Side-chain changes in a nanobody against a DNA-binding protein

The target was a DNA-binding protein, or possibly one domain of it: MNNVKSYSPREQDYIRRVAGKVPADVMAAALGRTRNSLVNWANRHGISLRVPYGILKKHWPEYAEKMTKGGRNGAKER

The starting binder was a nanobody, numbered sequentially along its chain: EVQLVESGGGLVQPGGSLRLSCAASGFDLDLYYMSWVRQAPGKGLEWIGRISPLGDTAYNPSLKSLVTISRDNSKNTLYLQMNSLRAEDTATYYCARVMFLSIDTLNSISSMKYWGQGTTVTVSS

Folding the sequences together gives this model.
Amino acid sequence: MNNVKSYSPREQDYIRRVAGKVPADVMAAALGRTRNSLVNWANRHGISLRVPYGILKKHWPEYAEKMTKGGRNGAKER
Amino acid sequence: EVQLVESGGGLVQPGGSLRLSCAASGFDLDLYYMSWVRQAPGKGLEWIGRISPLGDTAYNPSLKSLVTISRDNSKNTLYLQMNSLRAEDTATYYCARVMFLSIDTLNSISSMKYWGQGTTVTVSS
């Protein structure tokens, strides 16, 4: 994706509110943007998008499960 | 613990309006996709619509003119406004938290992991 559009204040407020609590793929989908666009923006603004495993296991078990099972054929997915 | 509790159902006359509520606890509504689903007596589950974490909504095209989804983040509560109700809208109405795996599955019943108990709406004269 070559879209370099600025993030609006509404989008920035969302990212700051949910960073560390919501998987990056979910955030990108809610924003209508690519994961790479989101990651690049967050890096520029000093925001970590990492979600601790404890939060993933409790609230996003589908992502936590994928992390533990992702070693099967190239665990680069999710 | 994740809980969803629907309320506001009841008997309403044809052409009437009703607002359903879904009180959430154990999580913040504005972090998740949330959906409304209904089940008419003897029928399968029908997706009504969803609201994104940013507040953007999408609806089943056949219901779009009759329903509006909203939420109040300060009360952690989701709403379904229904207008111009007909007998065929008689159903149990559920709110559900969506297990997001991909954009393509957001409307699928199989993506909805946490459900409320439902609230029953009866449209009858």
């Amino acid at each position: 994706m070559n879209n370099v559009k600025s993030y609006s204040p509404r989008e920035q407020d969302y990212i700051r509110r949910v960073a560390g609590k919501v998987p990056a793929d979910v955030m990108a989908a809610a924003l209508g943007r690519t994961r790479n666009s989101l990651v690049n923006w967050a890096n520029r603004h000093g925001i970590s998008l990492r979600v601790p495993y404890g939060i993933l296991k409790k609230h996003w078990p589908e992502y936590a499960e994928k992390m533990t099972k992702g070693g099967r054929n190239g665990a680069k997915e999710r | 613990e994740v809980q969803l509790v629907e309320s506001g159902g009841g008997l309403v006359q044809p052409g009437g309006s009703l607002r359903l509520s879904c009180a959430a606890s154990g999580f913040d509504l504005d972090l998740y996709y949330m959906s409304w689903v209904r089940q008419a007596p003897g029928k399968g589950l029908e997706w009504i619509g969803r609201i994104s974490p940013l507040g953007d909504t999408a609806y089943n095209p056949s219901l779009k003119s009759l329903v509006t989804i909203s939420r109040d983040n300060s009360k952690n509560t989701l709403y379904l406004q229904m207008n111009s109700l007909r007998a065929e809208d008689t159903a149990t109405y559920y709110c559900a938290r969506v297990m997001f795996l991909s954009i393509d599955t957001l409307n699928s019943i199989s993506s909805m992991k946490y459900w409320g108990q439902g609230t029953t709406v009866t449209v009858s004269s």

All structures and effects on binding were computed from predicted models of the interface, and none was measured.

Design 1. D30S shortened a CDR1 aspartate that lay against target Arg17, forming a salt bridge and a backbone hydrogen bond with it. Predicted binding was essentially unchanged, and the starting nanobody remained the working design. Ser30 still hydrogen-bonded to the arginine, which suggested that a neutral polar group could stand in for the negative charge here.

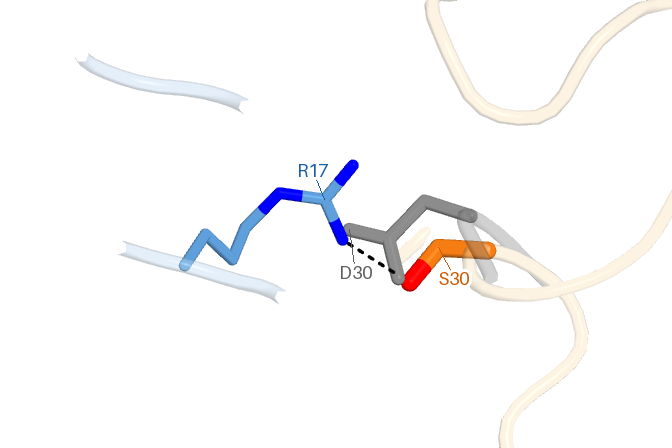
The D30S change beside target Arg17, with the old side chain in gray, the new one in orange and the target in blue. In every panel, a dashed line is a polar contact in that particular model; the text goes by what most predictions agree on, which may be fewer bonds.

Design 2. D30K/D56Q/F100Y altered all three binding loops. Asp30 had paired with target Arg17, and Asp56 in CDR2 with target Arg10. Phe100 in CDR3 had rested on target Val26 and Ala29 and made a backbone hydrogen bond to target Tyr63. Computed binding went down, and the changes were dropped. The complex could not be modelled reliably, so the new contacts were unknown. Removing two acidic partners of target arginines and putting a lysine near one was a plausible cause, but no single change could be blamed.

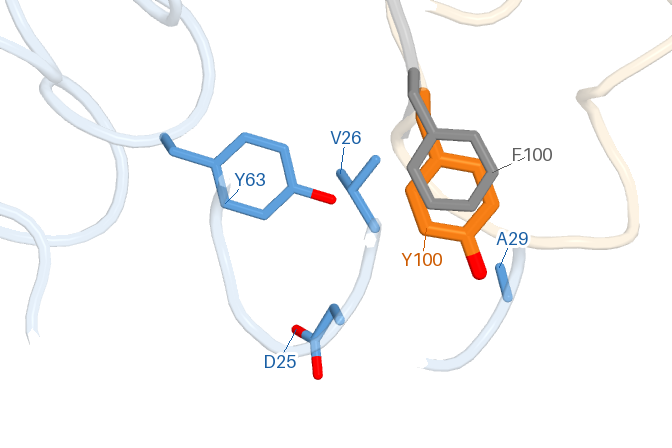
The F100Y change with target Asp25, Val26, Ala29 and Tyr63.

Design 3. I103L moved the branch point of a CDR3 side chain that only grazed target Ala29. The predicted effect was neutral, so the working design kept isoleucine. Leu103 sat more closely against the alanine, but this small nonpolar contact apparently added little.

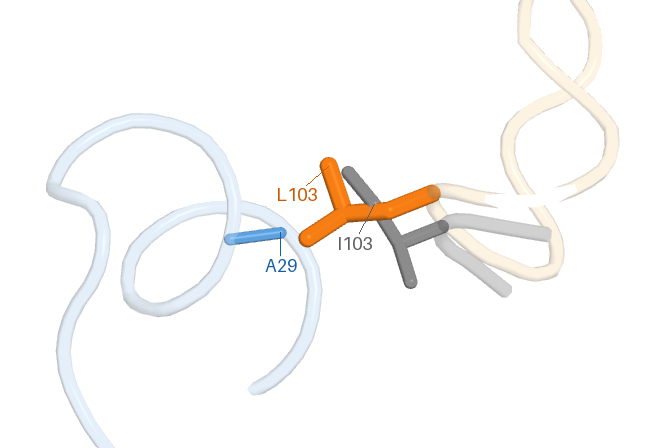
The I103L change next to target Ala29.

Design 4. L54E put an acid in CDR2, where leucine had nestled among target Arg10, Tyr14, Ala30 and Leu31 and made a backbone hydrogen bond to the arginine. Predicted binding was weaker, and the change was set aside. No dependable binding geometry emerged. The site was largely nonpolar despite the nearby arginine, so the likely cost was stripping water from a carboxylate while losing the leucine's packing.

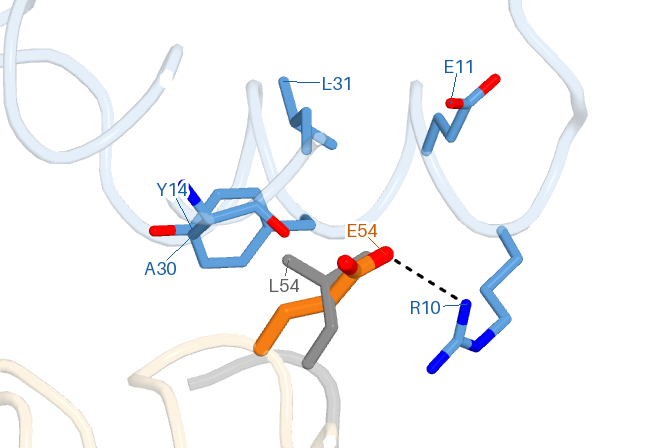
The L54E change among target Arg10, Glu11, Tyr14, Ala30 and Leu31.

Design 5. Y32R/L54M/M99Y replaced the same leucine and two other residues. Tyr32 in CDR1 had hydrogen-bonded to target His59 and leaned on target Trp60, while Met99 in CDR3 had touched target Glu62. Predicted binding was improved, and this became the working design. Arg32 bonded to the His59 backbone, stayed against Trp60 and formed a salt bridge with Glu62. Met54 kept the leucine's contacts and also reached target Glu11, and Tyr99 covered target Pro61 as well as Glu62. Nearby, binder Phe100 gained contact with target Asp25 and a backbone hydrogen bond to Glu62, which binder Leu101 no longer lay against. Broader packing may have helped, although this design could not separate the three changes.

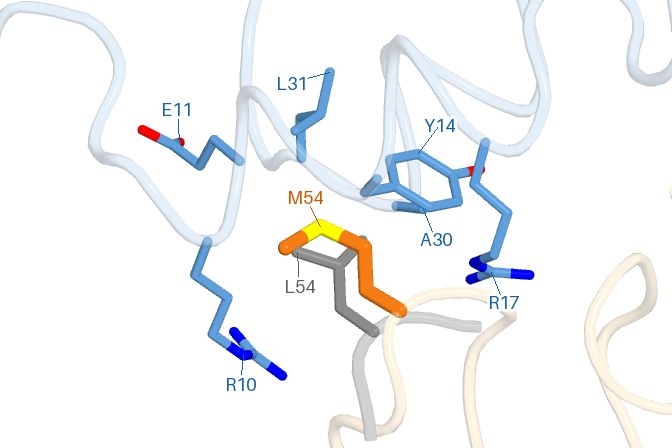
The L54M change with target Arg10, Glu11, Tyr14, Arg17, Ala30 and Leu31.

Design 6. G26F added a large ring at a CDR1 glycine that scarcely reached target His59. Computed binding stayed about level, and the change was not kept. Phe26 only skimmed target Lys58 and His59, so it probably lay too far toward the edge of the interface to bury useful surface.

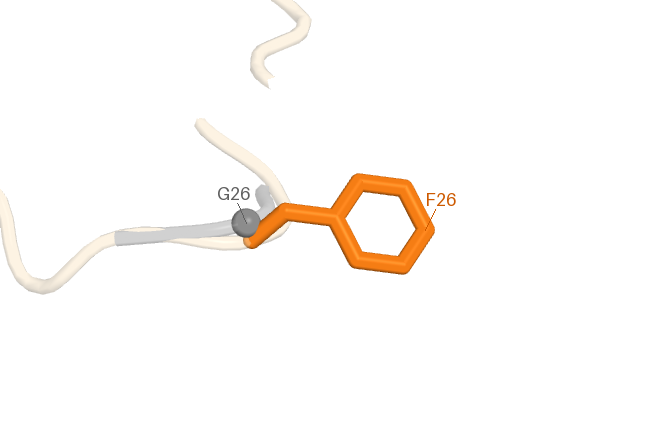
The G26F change, with the old binder laid onto the new pose and no target residue close enough to be drawn.

Design 7. F100V shrank the CDR3 residue that lay across target Asp25, Val26 and Ala29 and made a backbone hydrogen bond to target Glu62. The predicted effect was negative, and the working design stood. Val100 made a backbone hydrogen bond to target Tyr63 but lacked the ring's packing, and binder Tyr99 came away from target Pro61. In these surroundings, valine seemed too short to reach the target helix.

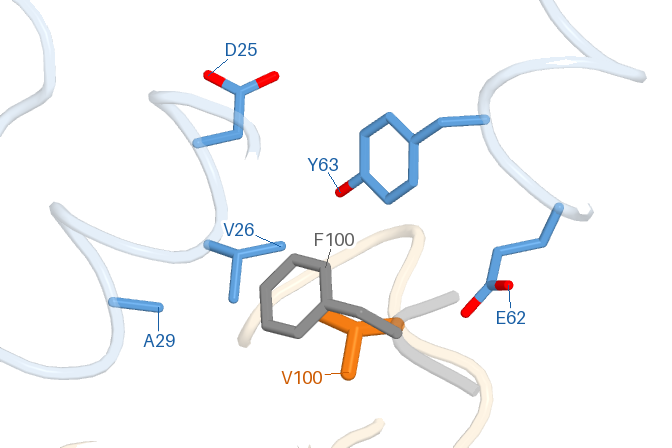
The F100V change with target Asp25, Val26, Ala29, Glu62 and Tyr63.

Design 8. Y33F/F100V combined the same change at position 100 with removal of a hydroxyl in CDR1. Tyr33 had touched target Val26 and Ala30 and hydrogen-bonded to the backbone of that alanine. Predicted binding was much stronger, and both changes entered the working design. The nanobody shifted on the target, with Phe33 now also meeting Ala29 and Val100 reaching Val26 while making its backbone hydrogen bond to Tyr63. Binder Tyr99 traded target Pro61 for Tyr63, binder Leu31 left target Val18, and framework Arg71 moved away from the like charge of target Arg17. Because only Y33F distinguished this design from design 7, it accounted for the gain between the two. Losing the hydroxyl probably let the ring settle onto the nonpolar face of the helix. Whether valine was better than phenylalanine at position 100 in this setting went untested.

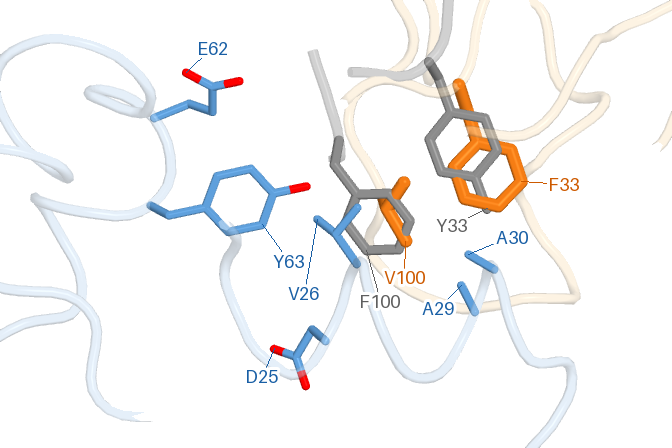
The Y33F and F100V changes with target Asp25, Val26, Ala29, Ala30, Glu62 and Tyr63.

Design 9. R32Y returned tyrosine to CDR1, replacing the arginine that bonded to the target His59 backbone, lay on Trp60 and paired with Glu62. Computed binding went up, and the change was carried forward. Tyr32 kept the first two contacts without the salt bridge, and binder Lys113 now rested against Glu62. An aromatic ring was probably the better partner for the tryptophan. The result also hinted that the gain in design 5 had come from position 54, position 99 or both, although the pose had since shifted.

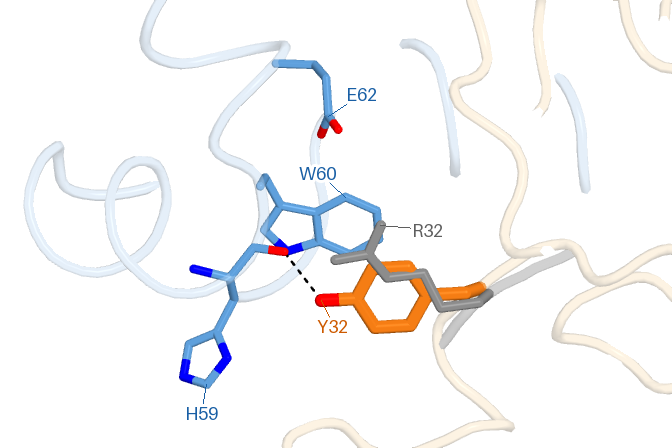
The R32Y change beside target His59, Trp60 and Glu62.

Design 10. Y32F/D56K/Y99D changed the tyrosine at target His59 and Trp60, the aspartate paired with target Arg10, and the tyrosine against target Glu62 and Tyr63. Predicted binding was greatly reduced, and none of the changes was kept. Phe32 touched both its neighbors but lost the hydrogen bond, while Lys56 and Asp99 found no stable partners. Binder Met54 also lost target Ala30, and new contacts from binder Leu31, Pro53 and Arg97 did not compensate. Repulsion was a likely contributor, since lysine had been placed near an arginine and aspartate near a glutamate, but the individual costs were unresolved.

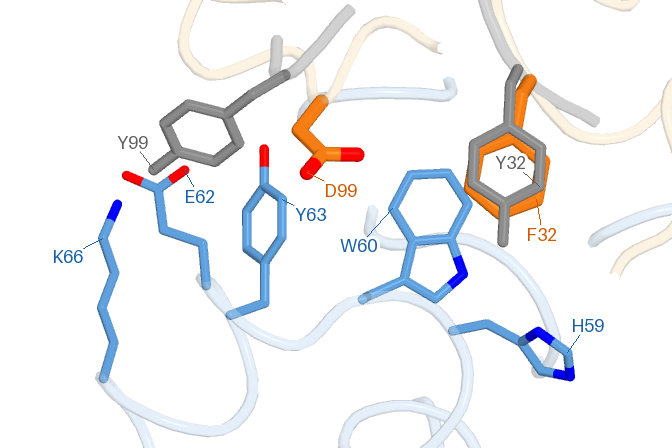
The Y32F and Y99D changes with target His59, Trp60, Glu62, Tyr63 and Lys66.

Design 11. Y99W enlarged the CDR3 ring that lay against target Glu62 and Tyr63. This gave weaker predicted binding, so tyrosine stayed. Trp99 kept Glu62 but lost Tyr63, and binder Lys113 also lost its contact with the glutamate. The bulkier indole apparently fitted this space less well.

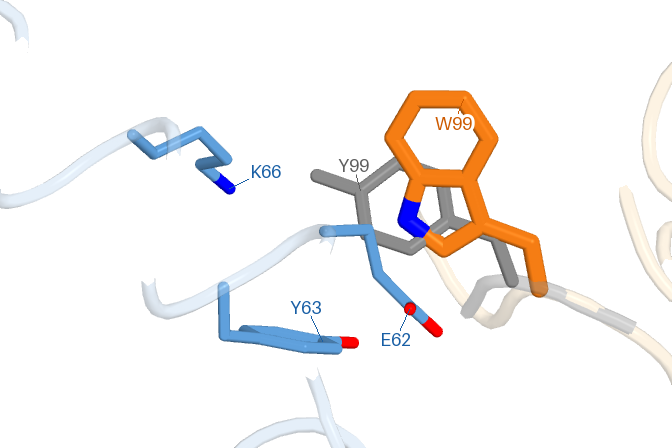
The Y99W change near target Glu62, Tyr63 and Lys66.

Design 12. L31Q put a polar amide in place of the CDR1 leucine that touched target Val22. Computed binding went down sharply, and leucine was retained. Gln31 still touched the valine, so the contacts alone did not explain the loss. One possibility was that the amide gave up water against a nonpolar surface that offered no hydrogen bond in return.

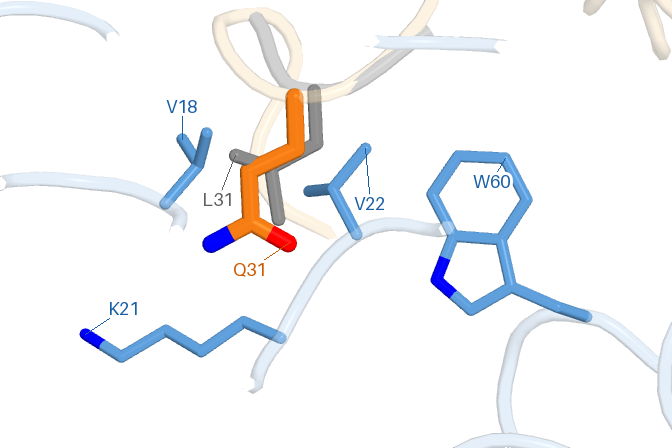
The L31Q change with target Val18, Lys21, Val22 and Trp60.

Design 13. M54F/L101M/Y114F replaced the methionine lodged among target Arg10, Glu11, Tyr14, Ala30 and Leu31, along with two CDR3 residues. Leu101 had brushed target Tyr63 and Lys66, and Tyr114 had lightly touched target Pro61 and Glu62. The predicted effect was strongly negative, and the working design was left as it was. Phe54 kept all the methionine's partners, while Met101 and Phe114 made no lasting contact. These small differences did not account for so large a loss. A rigid ring may have fitted position 54 poorly, but that change was not tested alone.

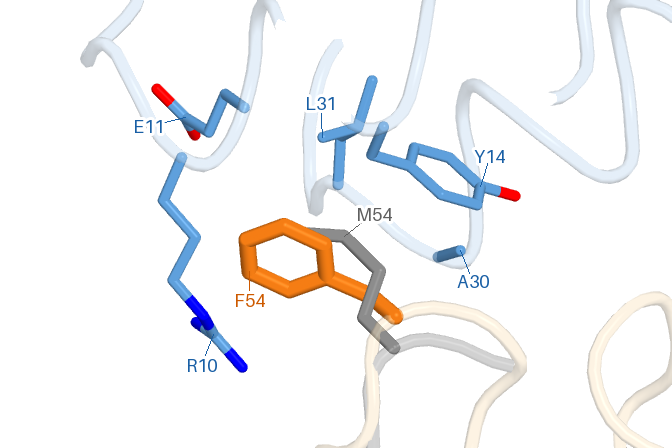
The M54F change among target Arg10, Glu11, Tyr14, Ala30 and Leu31.

Design 14. Y32D/Y114R exchanged two tyrosines for charged residues. Tyr32 had bonded to the target His59 backbone and lain on Trp60, and Tyr114 had sat at the fringe of target Pro61 and Glu62. Predicted binding was reduced, and the pair was discarded. Asp32 still touched the tryptophan but lost the hydrogen bond, while binder Arg97 gained one to the His59 backbone. Arg114 formed a salt bridge with Glu62. The new polar contacts apparently did not repay the loss of one or both rings.

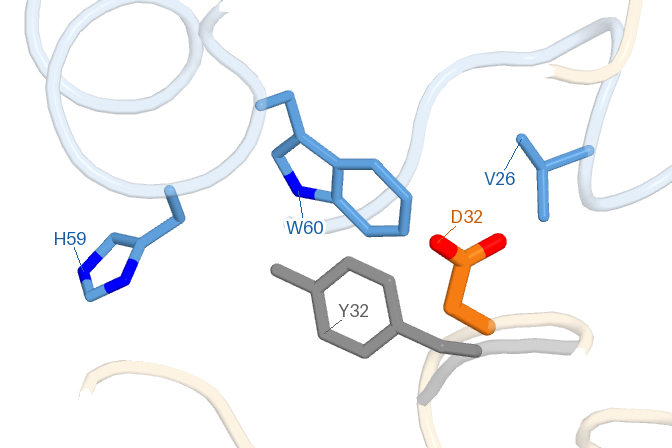
The Y32D change with target Val26, His59 and Trp60.

Design 15. R97Y replaced a CDR3 arginine that made only glancing contact with target His59, Pro61 and Glu62. Predicted binding was far weaker, and arginine stayed. Tyr97 lay against Glu62 and hydrogen-bonded to it, so the direct contacts did not explain the result. The arginine may have supported the shape of the loop or supplied favorable charge near the glutamate.

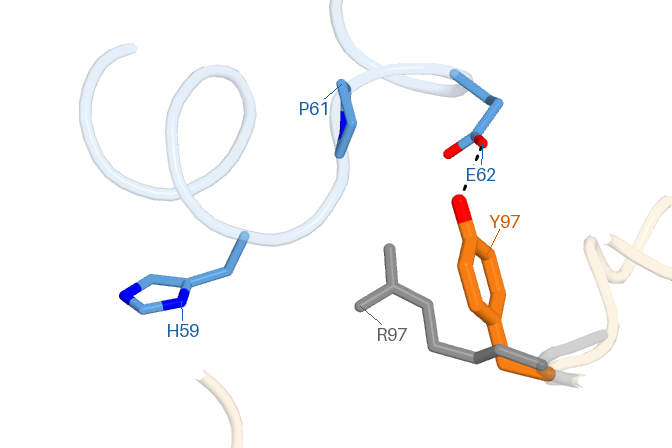
The R97Y change beside target His59, Pro61 and Glu62.

Design 16. Y32S kept a hydroxyl but removed the ring of the residue that bonded to the target His59 backbone and rested on Trp60. Computed binding went down, and the working design kept tyrosine. Ser32 hardly reached the tryptophan and made no bond to the histidine. Binder Arg97 took up both contacts, and binder Tyr114 drew closer to target Glu62. The tyrosine ring probably served both to cover the tryptophan and to carry its hydroxyl within bonding distance.

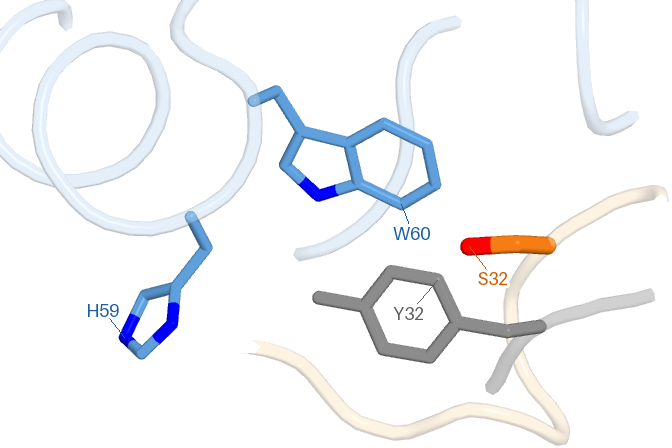
The Y32S change next to target His59 and Trp60.

Design 17. L31R/F33Y added a charge where leucine had touched target Val22 and restored the hydroxyl on the ring lying over target Val26, Ala29 and Ala30. A large reduction in predicted binding followed, and neither change was adopted. The modelled placement was too uncertain for contacts to be read. Either change could have contributed, since designs 8 and 12 had favored the less polar residue at each position.

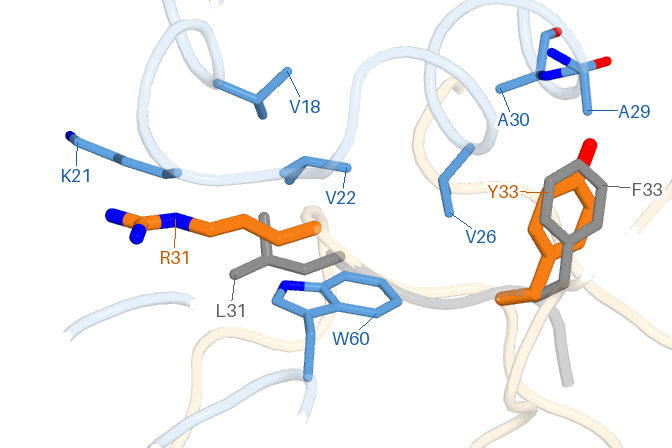
The L31R and F33Y changes with target Val18, Lys21, Val22, Val26, Ala29, Ala30 and Trp60.

Design 18. Y114G removed the CDR3 side chain that lightly touched target Pro61 and Glu62. The predicted effect was negative, and tyrosine was kept. Gly114 made no consistent contact, although binder Lys113 gained a salt bridge with Glu62. Since little direct contact had been lost, the cost may have come from a more flexible loop.

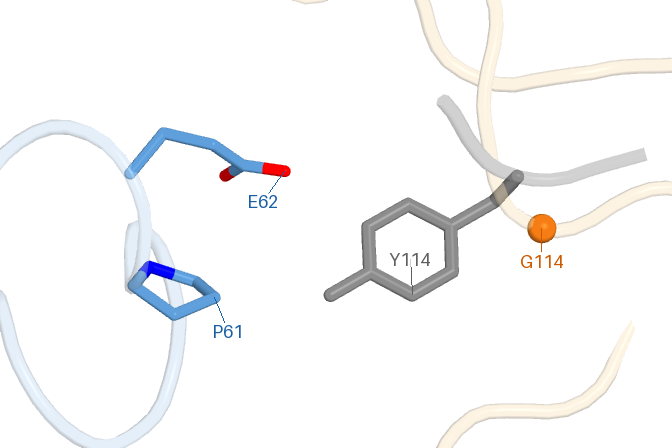
The Y114G change near target Pro61 and Glu62.

The best design overall was design 9, which differed from the starting nanobody by Y33F/L54M/M99Y/F100V. Its predicted binding was much stronger than that of the start, and its interface was modelled with confidence.

Its sequence was: EVQLVESGGGLVQPGGSLRLSCAASGFDLDLYFMSWVRQAPGKGLEWIGRISPMGDTAYNPSLKSLVTISRDNSKNTLYLQMNSLRAEDTATYYCARVYVLSIDTLNSISSMKYWGQGTTVTVSS

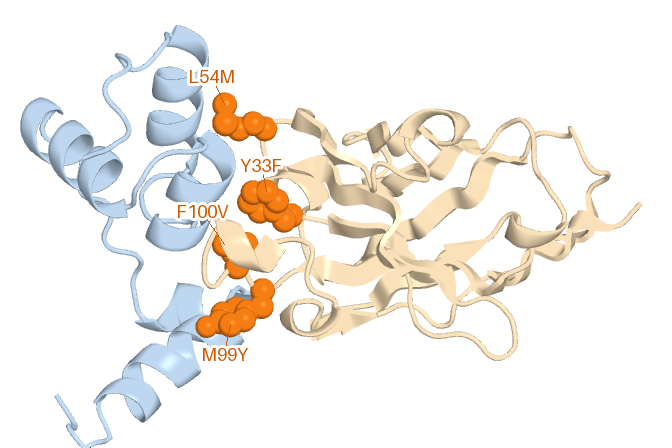
The whole final complex, with the target in pale blue, the binder in pale orange and the side chains that differ from the start as orange spheres.

Against this target, the predictions favored a nonpolar center. Binder Leu31 covered target Val22, and Phe33, free of a hydroxyl, lay on the helix face formed by target Val26, Ala29 and Ala30. Val100 joined that patch and made a backbone hydrogen bond to target Tyr63, but it was accommodated only alongside Phe33. In CDR2, Pro53 and a flexible hydrophobic residue at position 54, methionine in the best design, met target Tyr14 and Ala30, while Asp56 paired with target Arg10.

Along the target stretch from His59 to Tyr63, the predictions favored tyrosine at binder position 32, for its ring and hydrogen bond, and tyrosine over tryptophan at position 99. They also favored keeping binder Arg97 and Tyr114 despite their slight direct contacts. They argued against polar or charged residues at position 31, an acid at 54, a small residue at 32 and, less certainly, charges at 56 and 99 that matched those on the target. Added salt bridges to target Glu62 brought no evident predicted benefit, so well-fitted nonpolar and aromatic side chains appeared to matter more than extra charge pairs.